Interviewer: The target is a phage tail assembly protein from Gammaproteobacteria: MENPNSATITLNVPIKTSDKPIGSFTMRKPSAGELRGVKLFDMMQGDTAAYIEVLPRVTNPALTKGQAASLDLSDILQVMEKVGDWFAGKSESTPAA

The starting nanobody, numbered sequentially like the target, is: QVQLVESGGGSVQAGGSLRLSCVASGDTFSIAVLGWFRQAPGKEREGVAALFVRRGFSYYADSVKGRFTVSLDNAKNTVYLQMNSLKPEDTALYYCAALVAVETSSGGTKYEWYWGQGTQVTVSA

Here is the predicted structure of the unmutated complex.
Amino acid sequence: MENPNSATITLNVPIKTSDKPIGSFTMRKPSAGELRGVKLFDMMQGDTAAYIEVLPRVTNPALTKGQAASLDLSDILQVMEKVGDWFAGKSESTPAA
Amino acid sequence: QVQLVESGGGSVQAGGSLRLSCVASGDTFSIAVLGWFRQAPGKEREGVAALFVRRGFSYYADSVKGRFTVSLDNAKNTVYLQMNSLKPEDTALYYCAALVAVETSSGGTKYEWYWGQGTQVTVSA
């Protein structure tokens, strides 16, 4: 189920596993606890190390750190864009009537 | 639908410079990221640079940091890649790409990449 605190990431380059490749995952907006040990500022500036630490905490299926580290740049860019959208601002339109 | 057309590729000797251009058309309002990717013969496509349109933040692969600069001319819907200090290893087919973000009816986000056809860059020793 999609909502403003969740995103579905369809991967350009599936993550290899010992079984079936992961072709997509859902990601939720991190809570304060899920940011433990990670500076939000580093994530907002594109620090991939920050994402490798956080993605295992907020993805379904839950990615390992190794899997997060293996993301293709086109796929990590999708993740970075959504995180930026969640924390840098909001896109809210006022509905008519 | 977004369409992307690259230009500016060519041949240059090592140490030279080129500027690639990519004109975006169609539903350009929904573009969240404009990026440059490249693929050398026998290698997988790799990311080179990206511009996050709303934030103005730019991301660069380590192999091109300090040599390449991505920029956007919003009035022309054109993204540029300025490539300086070119090396033979930069030889590749360069693609412009756009990440389009569409909000769903339930407030989530759906992402889709659109790709150009590519422009060849050849750097001779």

Every structure and binding effect here is computed rather than measured.

What does the first trial, L99F/S105M/G107V in CDR3, do to binding?

Designer: Predicted binding becomes much weaker. The binder's Leu99 rests against target Gln78 and Glu81, Ser105 has no lasting contact, and Gly107 grazes target Asn3 and Pro4. The variant has no reliable pose, so I can't blame any one swap.

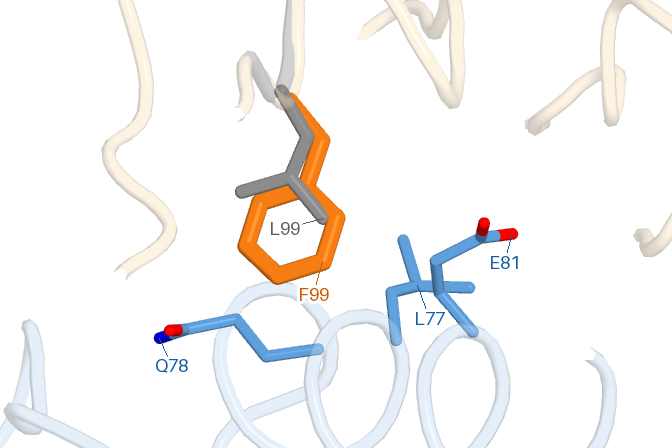
L99F laid onto the earlier pose near target Leu77, Gln78 and Glu81, with the old side chain gray, the new orange and target residues blue. Dashes in these pictures mark polar contacts in a single prediction; the discussion ignores those that don't recur across predictions.

Interviewer: Which way does affinity move with just L99F/S105M?

Designer: Downward, in the prediction. The nanobody docks differently, with Phe99 against target Phe87 and Met105 making no stable contact. Perhaps the larger ring fits the original arrangement poorly.

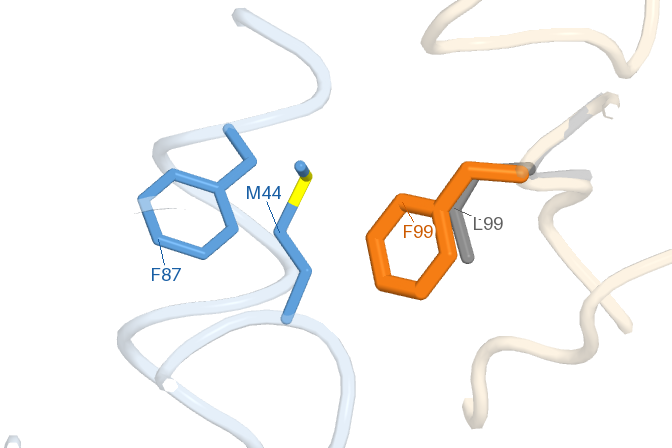
L99F near target Met44 and Phe87, with the old binder laid onto the new pose.

Interviewer: Would L99F/G107V make the complex more or less stable?

Designer: Far less stable, as modelled, and again without a dependable pose. Phe99 is common to all these variants, which makes it suspect in this background, though it hasn't been tested alone.

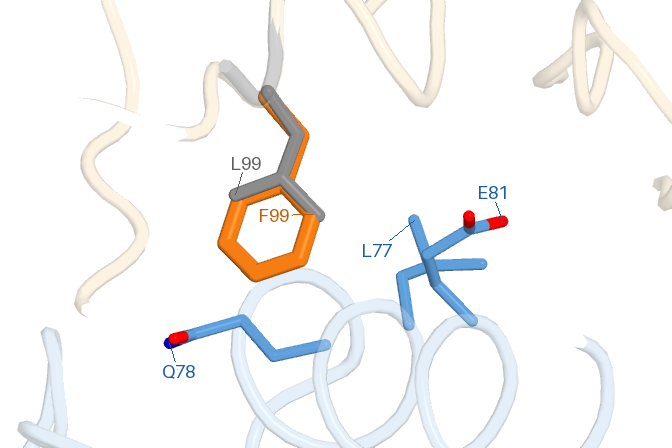
L99F laid onto the earlier pose near target Leu77, Gln78 and Glu81.

Interviewer: Does A32R/G107V/G108A make it bind better?

Designer: Yes, predicted binding goes up, and this becomes the reference. In CDR1, Arg32 lies against target Glu81 as alanine did, but brings a complementary charge, which may help. Val107 loses glycine's light touch on the target's N-terminus, while position 108 shifts from there to brush target Lys82. The credit can't be divided.

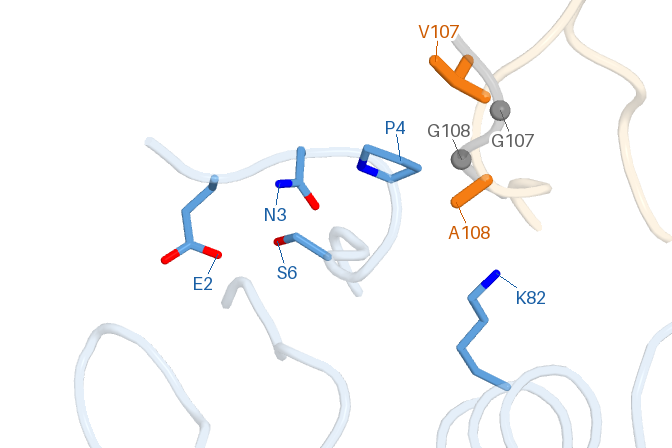
G107V and G108A near target Glu2, Asn3, Pro4, Ser6 and Lys82.

Interviewer: What is the consequence of S105M/W113N?

Designer: Computed binding strengthens, so both swaps stay. In CDR3, Trp113 lay against target Ser74 and Leu77 and hydrogen-bonded to the Ser74 backbone. The smaller, polar Asn113 bonds to target Asn12 instead, and Met105 has no settled contact.

The framework also gains: binder Phe37 meets target Leu77, Trp115 meets target Ser74, and Arg45 forms a salt bridge with target Asp72. Removing the bulky indole may let it sit closer.

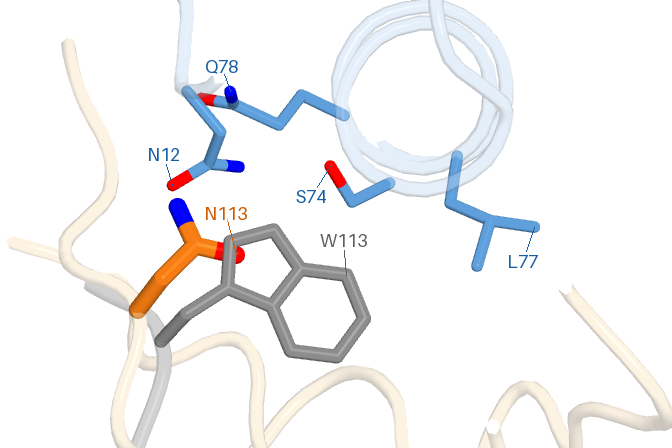
W113N near target Asn12, Ser74, Leu77 and Gln78.

Interviewer: Where does E103D take the affinity?

Designer: Predicted affinity falls. Neither acid holds a contact with the target from this CDR3 position, so the contacts don't explain it.

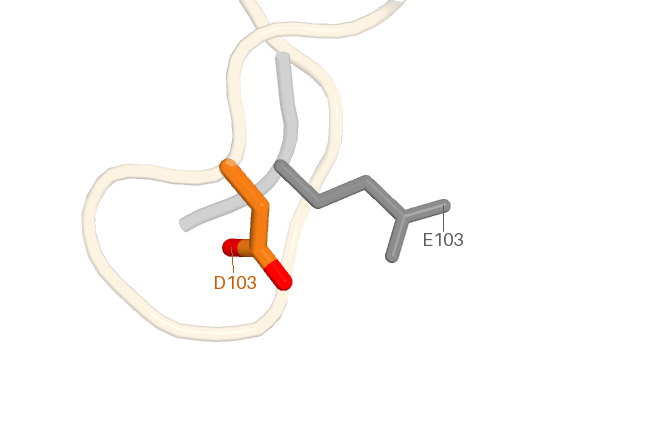
E103D, with no target residue close enough to draw.

Interviewer: Is the complex more or less stable with R54I in CDR2?

Designer: Less stable, by prediction. Binder Arg54 forms a salt bridge with target Asp85, which uncharged isoleucine cannot replace. Binder Tyr111 gains contact with target Ile9, but that apparently doesn't compensate.

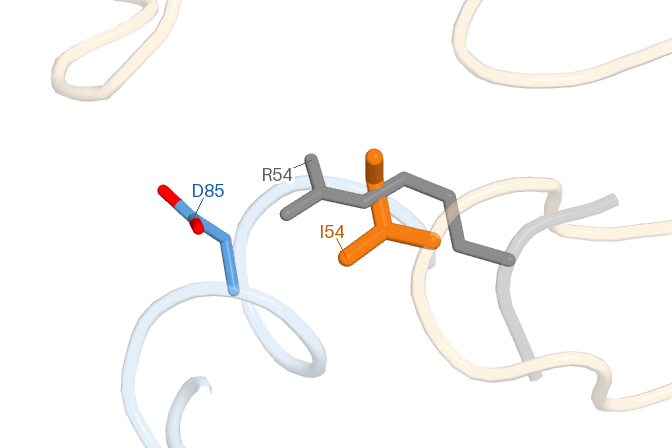
R54I near target Asp85.

Interviewer: Does A50S, also in CDR2, improve binding?

Designer: No, it is predicted to bind much worse. Both residues sit against target Leu77. My inference is that serine buries a hydroxyl beside a hydrocarbon side chain that offers no hydrogen bond.

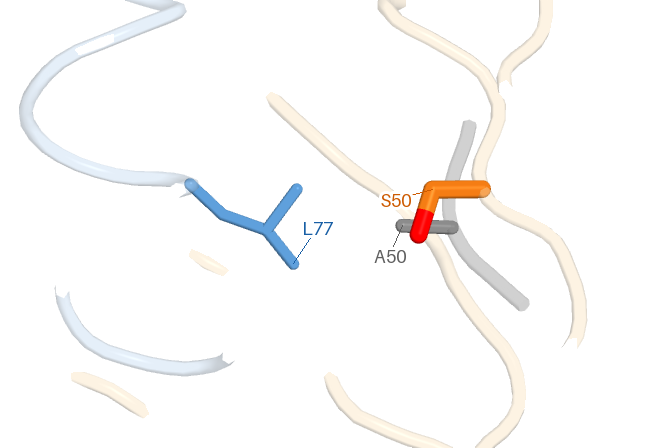
A50S near target Leu77.

Interviewer: What happens with S58T/V107G/N113W?

Designer: Modelled binding weakens. Position 58 in CDR2 has no lasting contact either way. Gly107 loses the packing that valine now makes with target Pro4, and Trp113 trades target Asn12 for Ser74, Leu77 and Gln78.

Binder Phe37 also leaves target Leu77, and backbone hydrogen bonds from binder Ala108 to target Lys82 and from Thr109 to target Thr8 disappear. That is consistent with the earlier swaps helping to seat the loop, so they stay.

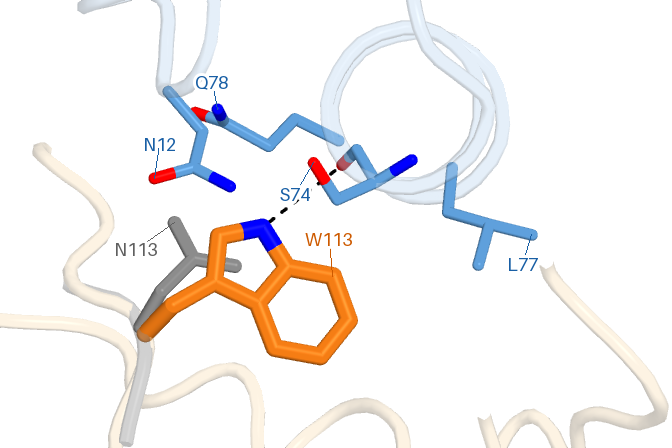
N113W near target Asn12, Ser74, Leu77 and Gln78.

Interviewer: Which direction does affinity go with L99F/E103D/A108G?

Designer: Upward, as computed, giving a new reference. Phe99 covers target Ser74, Leu77 and Gln78, where leucine touched Gln78 and Glu81. That is the patch Trp113 occupied, so its removal may have made room for the ring. Asp103 now touches target Glu2 despite their like charges, and Gly108 gives up the bond to target Lys82.

Binder Thr104 gains backbone pairing with target Asn3, and Arg55 engages target Met44, while Val107 and Asn113 lose some packing. No swap is isolated, but two that appeared in setbacks are accepted in this setting.

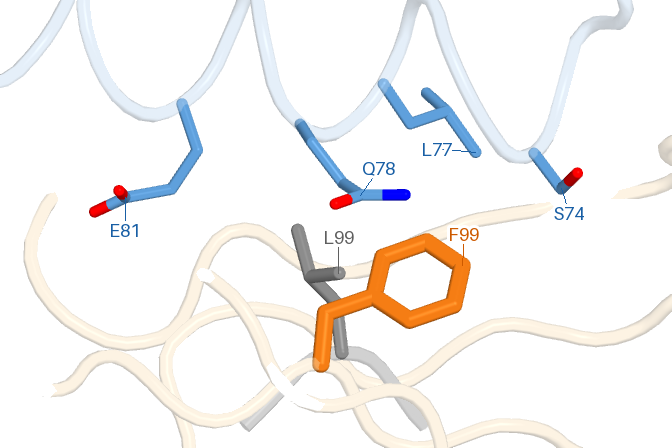
L99F near target Ser74, Leu77, Gln78 and Glu81.

Interviewer: How stable is the complex with R32N/T109F/Y111N?

Designer: Much less stable in the prediction, with no trustworthy pose. In the reference, binder Arg32 forms a salt bridge with target Glu81. Thr109 pairs its backbone with target Ser6 and Thr8 and hydrogen-bonds to Lys82. Tyr111 bonds to target Glu81 and lies against Ile9, Gln78 and Lys82. Any of these could matter.

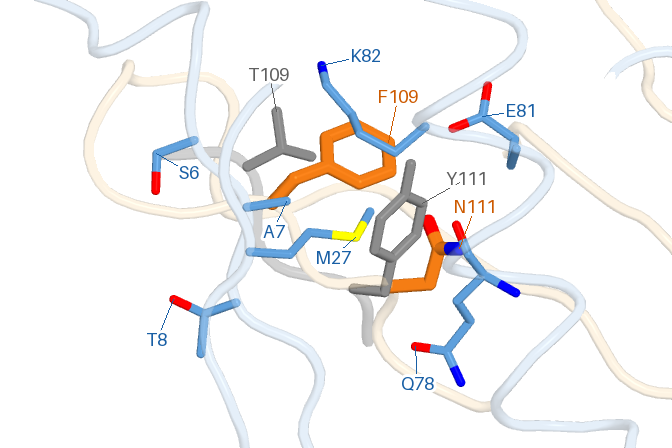
T109F and Y111N laid onto the earlier pose near target Ser6, Ala7, Thr8, Met27, Gln78, Glu81 and Lys82.

Interviewer: Does it bind better with R54Y/Y111F?

Designer: No, expected binding drops sharply. Tyr54 loses the bridge to target Asp85 and only skims Glu92. Phe111 keeps much of tyrosine's packing but loses target Ile9 and, lacking the hydroxyl, the bond to Glu81. Binder Arg55 turns from target Met44 to Glu81, and Asn113 loses its bond to target Gln78. Both swaps remove polar links, so both may contribute.

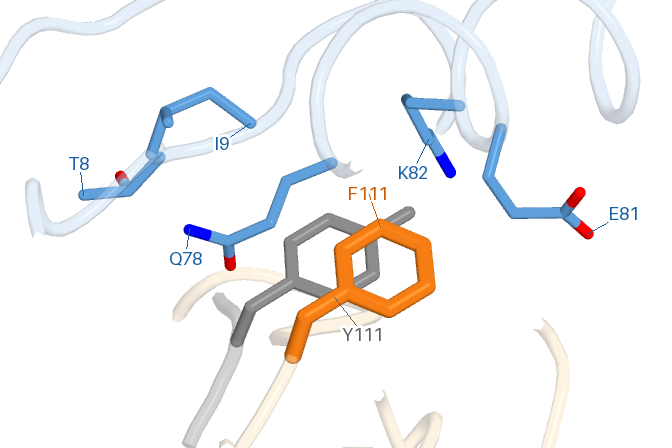
Y111F near target Thr8, Ile9, Gln78, Glu81 and Lys82.

Interviewer: What does K110G do?

Designer: Predicted binding becomes far weaker. Either residue only grazes target Thr8, but binder Thr104, Met105 and Arg55 lose contacts with target Asn3, Met1 and Met44 respectively. Glycine's flexibility may loosen CDR3 and disturb the wider fit.

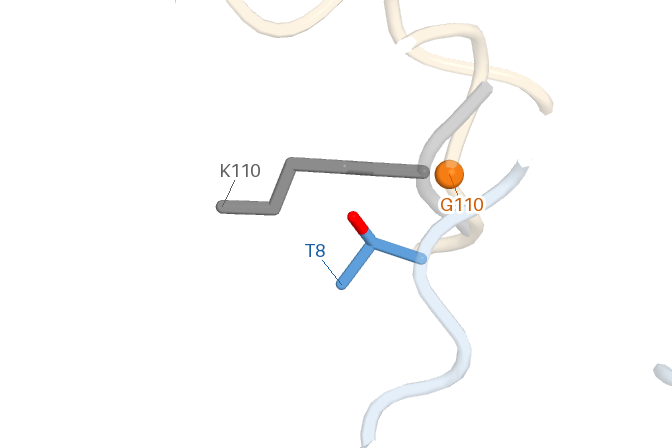
K110G near target Thr8.

Interviewer: Which way does T109V move affinity?

Designer: Steeply downward, as modelled, and no convincing pose remains. Valine has nearly threonine's shape but no hydroxyl. That suggests the hydrogen bond to target Lys82 helps hold this stretch against Ser6, Ala7 and Thr8.

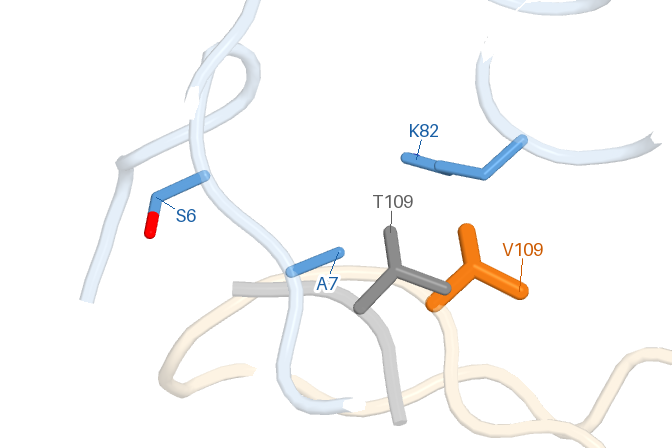
T109V near target Ser6, Ala7 and Lys82.

Interviewer: Would F52V/T109V/Y111D raise or lower stability?

Designer: Computed stability is far lower, and the pose is again uncertain. Val52 removes a CDR2 ring that covers target Leu77, Met80 and Glu81, and Asp111 would put an acid near Glu81. But T109V alone does comparable damage, so the other swaps can't be judged.

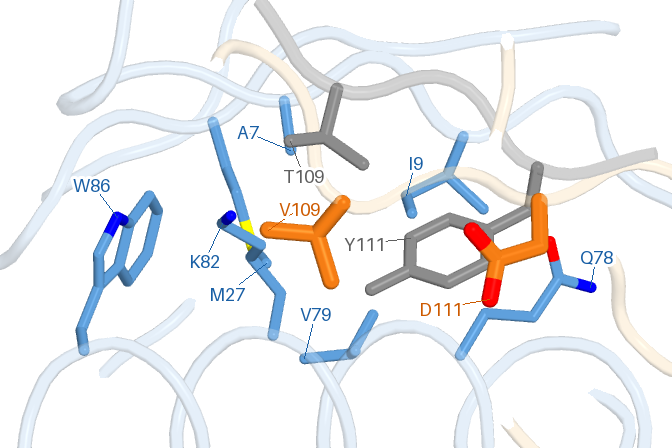
T109V and Y111D laid onto the earlier pose near target Ala7, Ile9, Met27, Gln78, Val79, Lys82 and Trp86.

Interviewer: Does K110T make it bind better?

Designer: Yes, predicted binding rises, and the swap is kept. Threonine only brushes target Thr8, as lysine did, so direct contacts don't explain it. Branched threonine favors an extended backbone, which could support the neighboring pairing and would fit glycine's poor result.

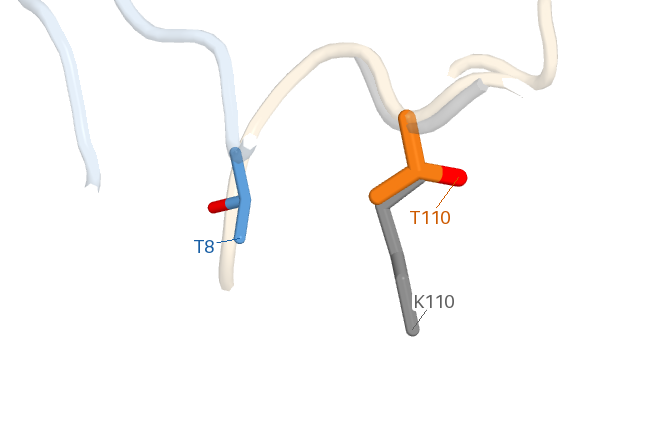
K110T near target Thr8.

Interviewer: Which design is best overall?

Designer: That one, carrying A32R/L99F/E103D/S105M/G107V/K110T/W113N. It has a confidently modelled interface and is predicted to bind far better than the start.

Its sequence is: QVQLVESGGGSVQAGGSLRLSCVASGDTFSIRVLGWFRQAPGKEREGVAALFVRRGFSYYADSVKGRFTVSLDNAKNTVYLQMNSLKPEDTALYYCAAFVAVDTMSVGTTYENYWGQGTQVTVSA

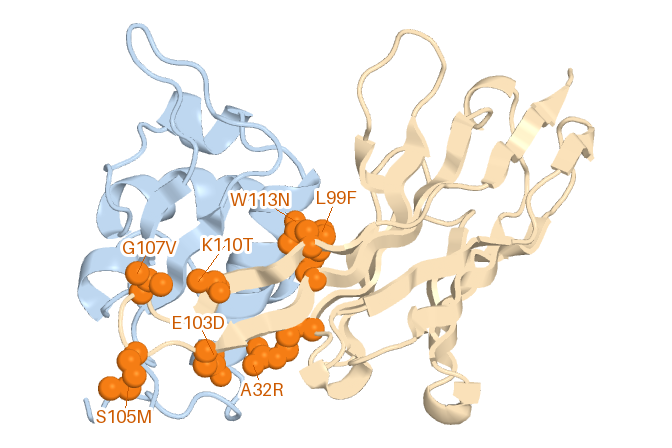
The final complex, with the target pale blue, the binder pale orange and side chains that differ from the start as orange spheres.

Interviewer: What does this target want from a binder?

Designer: The predictions favor nonpolar cover for the target helix around Leu77, from a small Ala50 and aromatic Phe52, Tyr59 and Phe99. The last is favored only in a background with the smaller Asn113, which bonds to target Asn12 and Gln78.

The target's charged residues want partners: binder Arg32 and Tyr111 for Glu81, Arg54 for Asp85, and the Thr109 hydroxyl for Lys82. CDR3 should run along the target's N-terminal strand, pairing backbones at Ser6 and Thr8, with threonine preferred at binder position 110.

The predictions argue against serine at binder position 50, losing the positive charge at 54, removing the hydroxyl at 109, glycine at 110, and probably bulky rings at 99 and 113 together.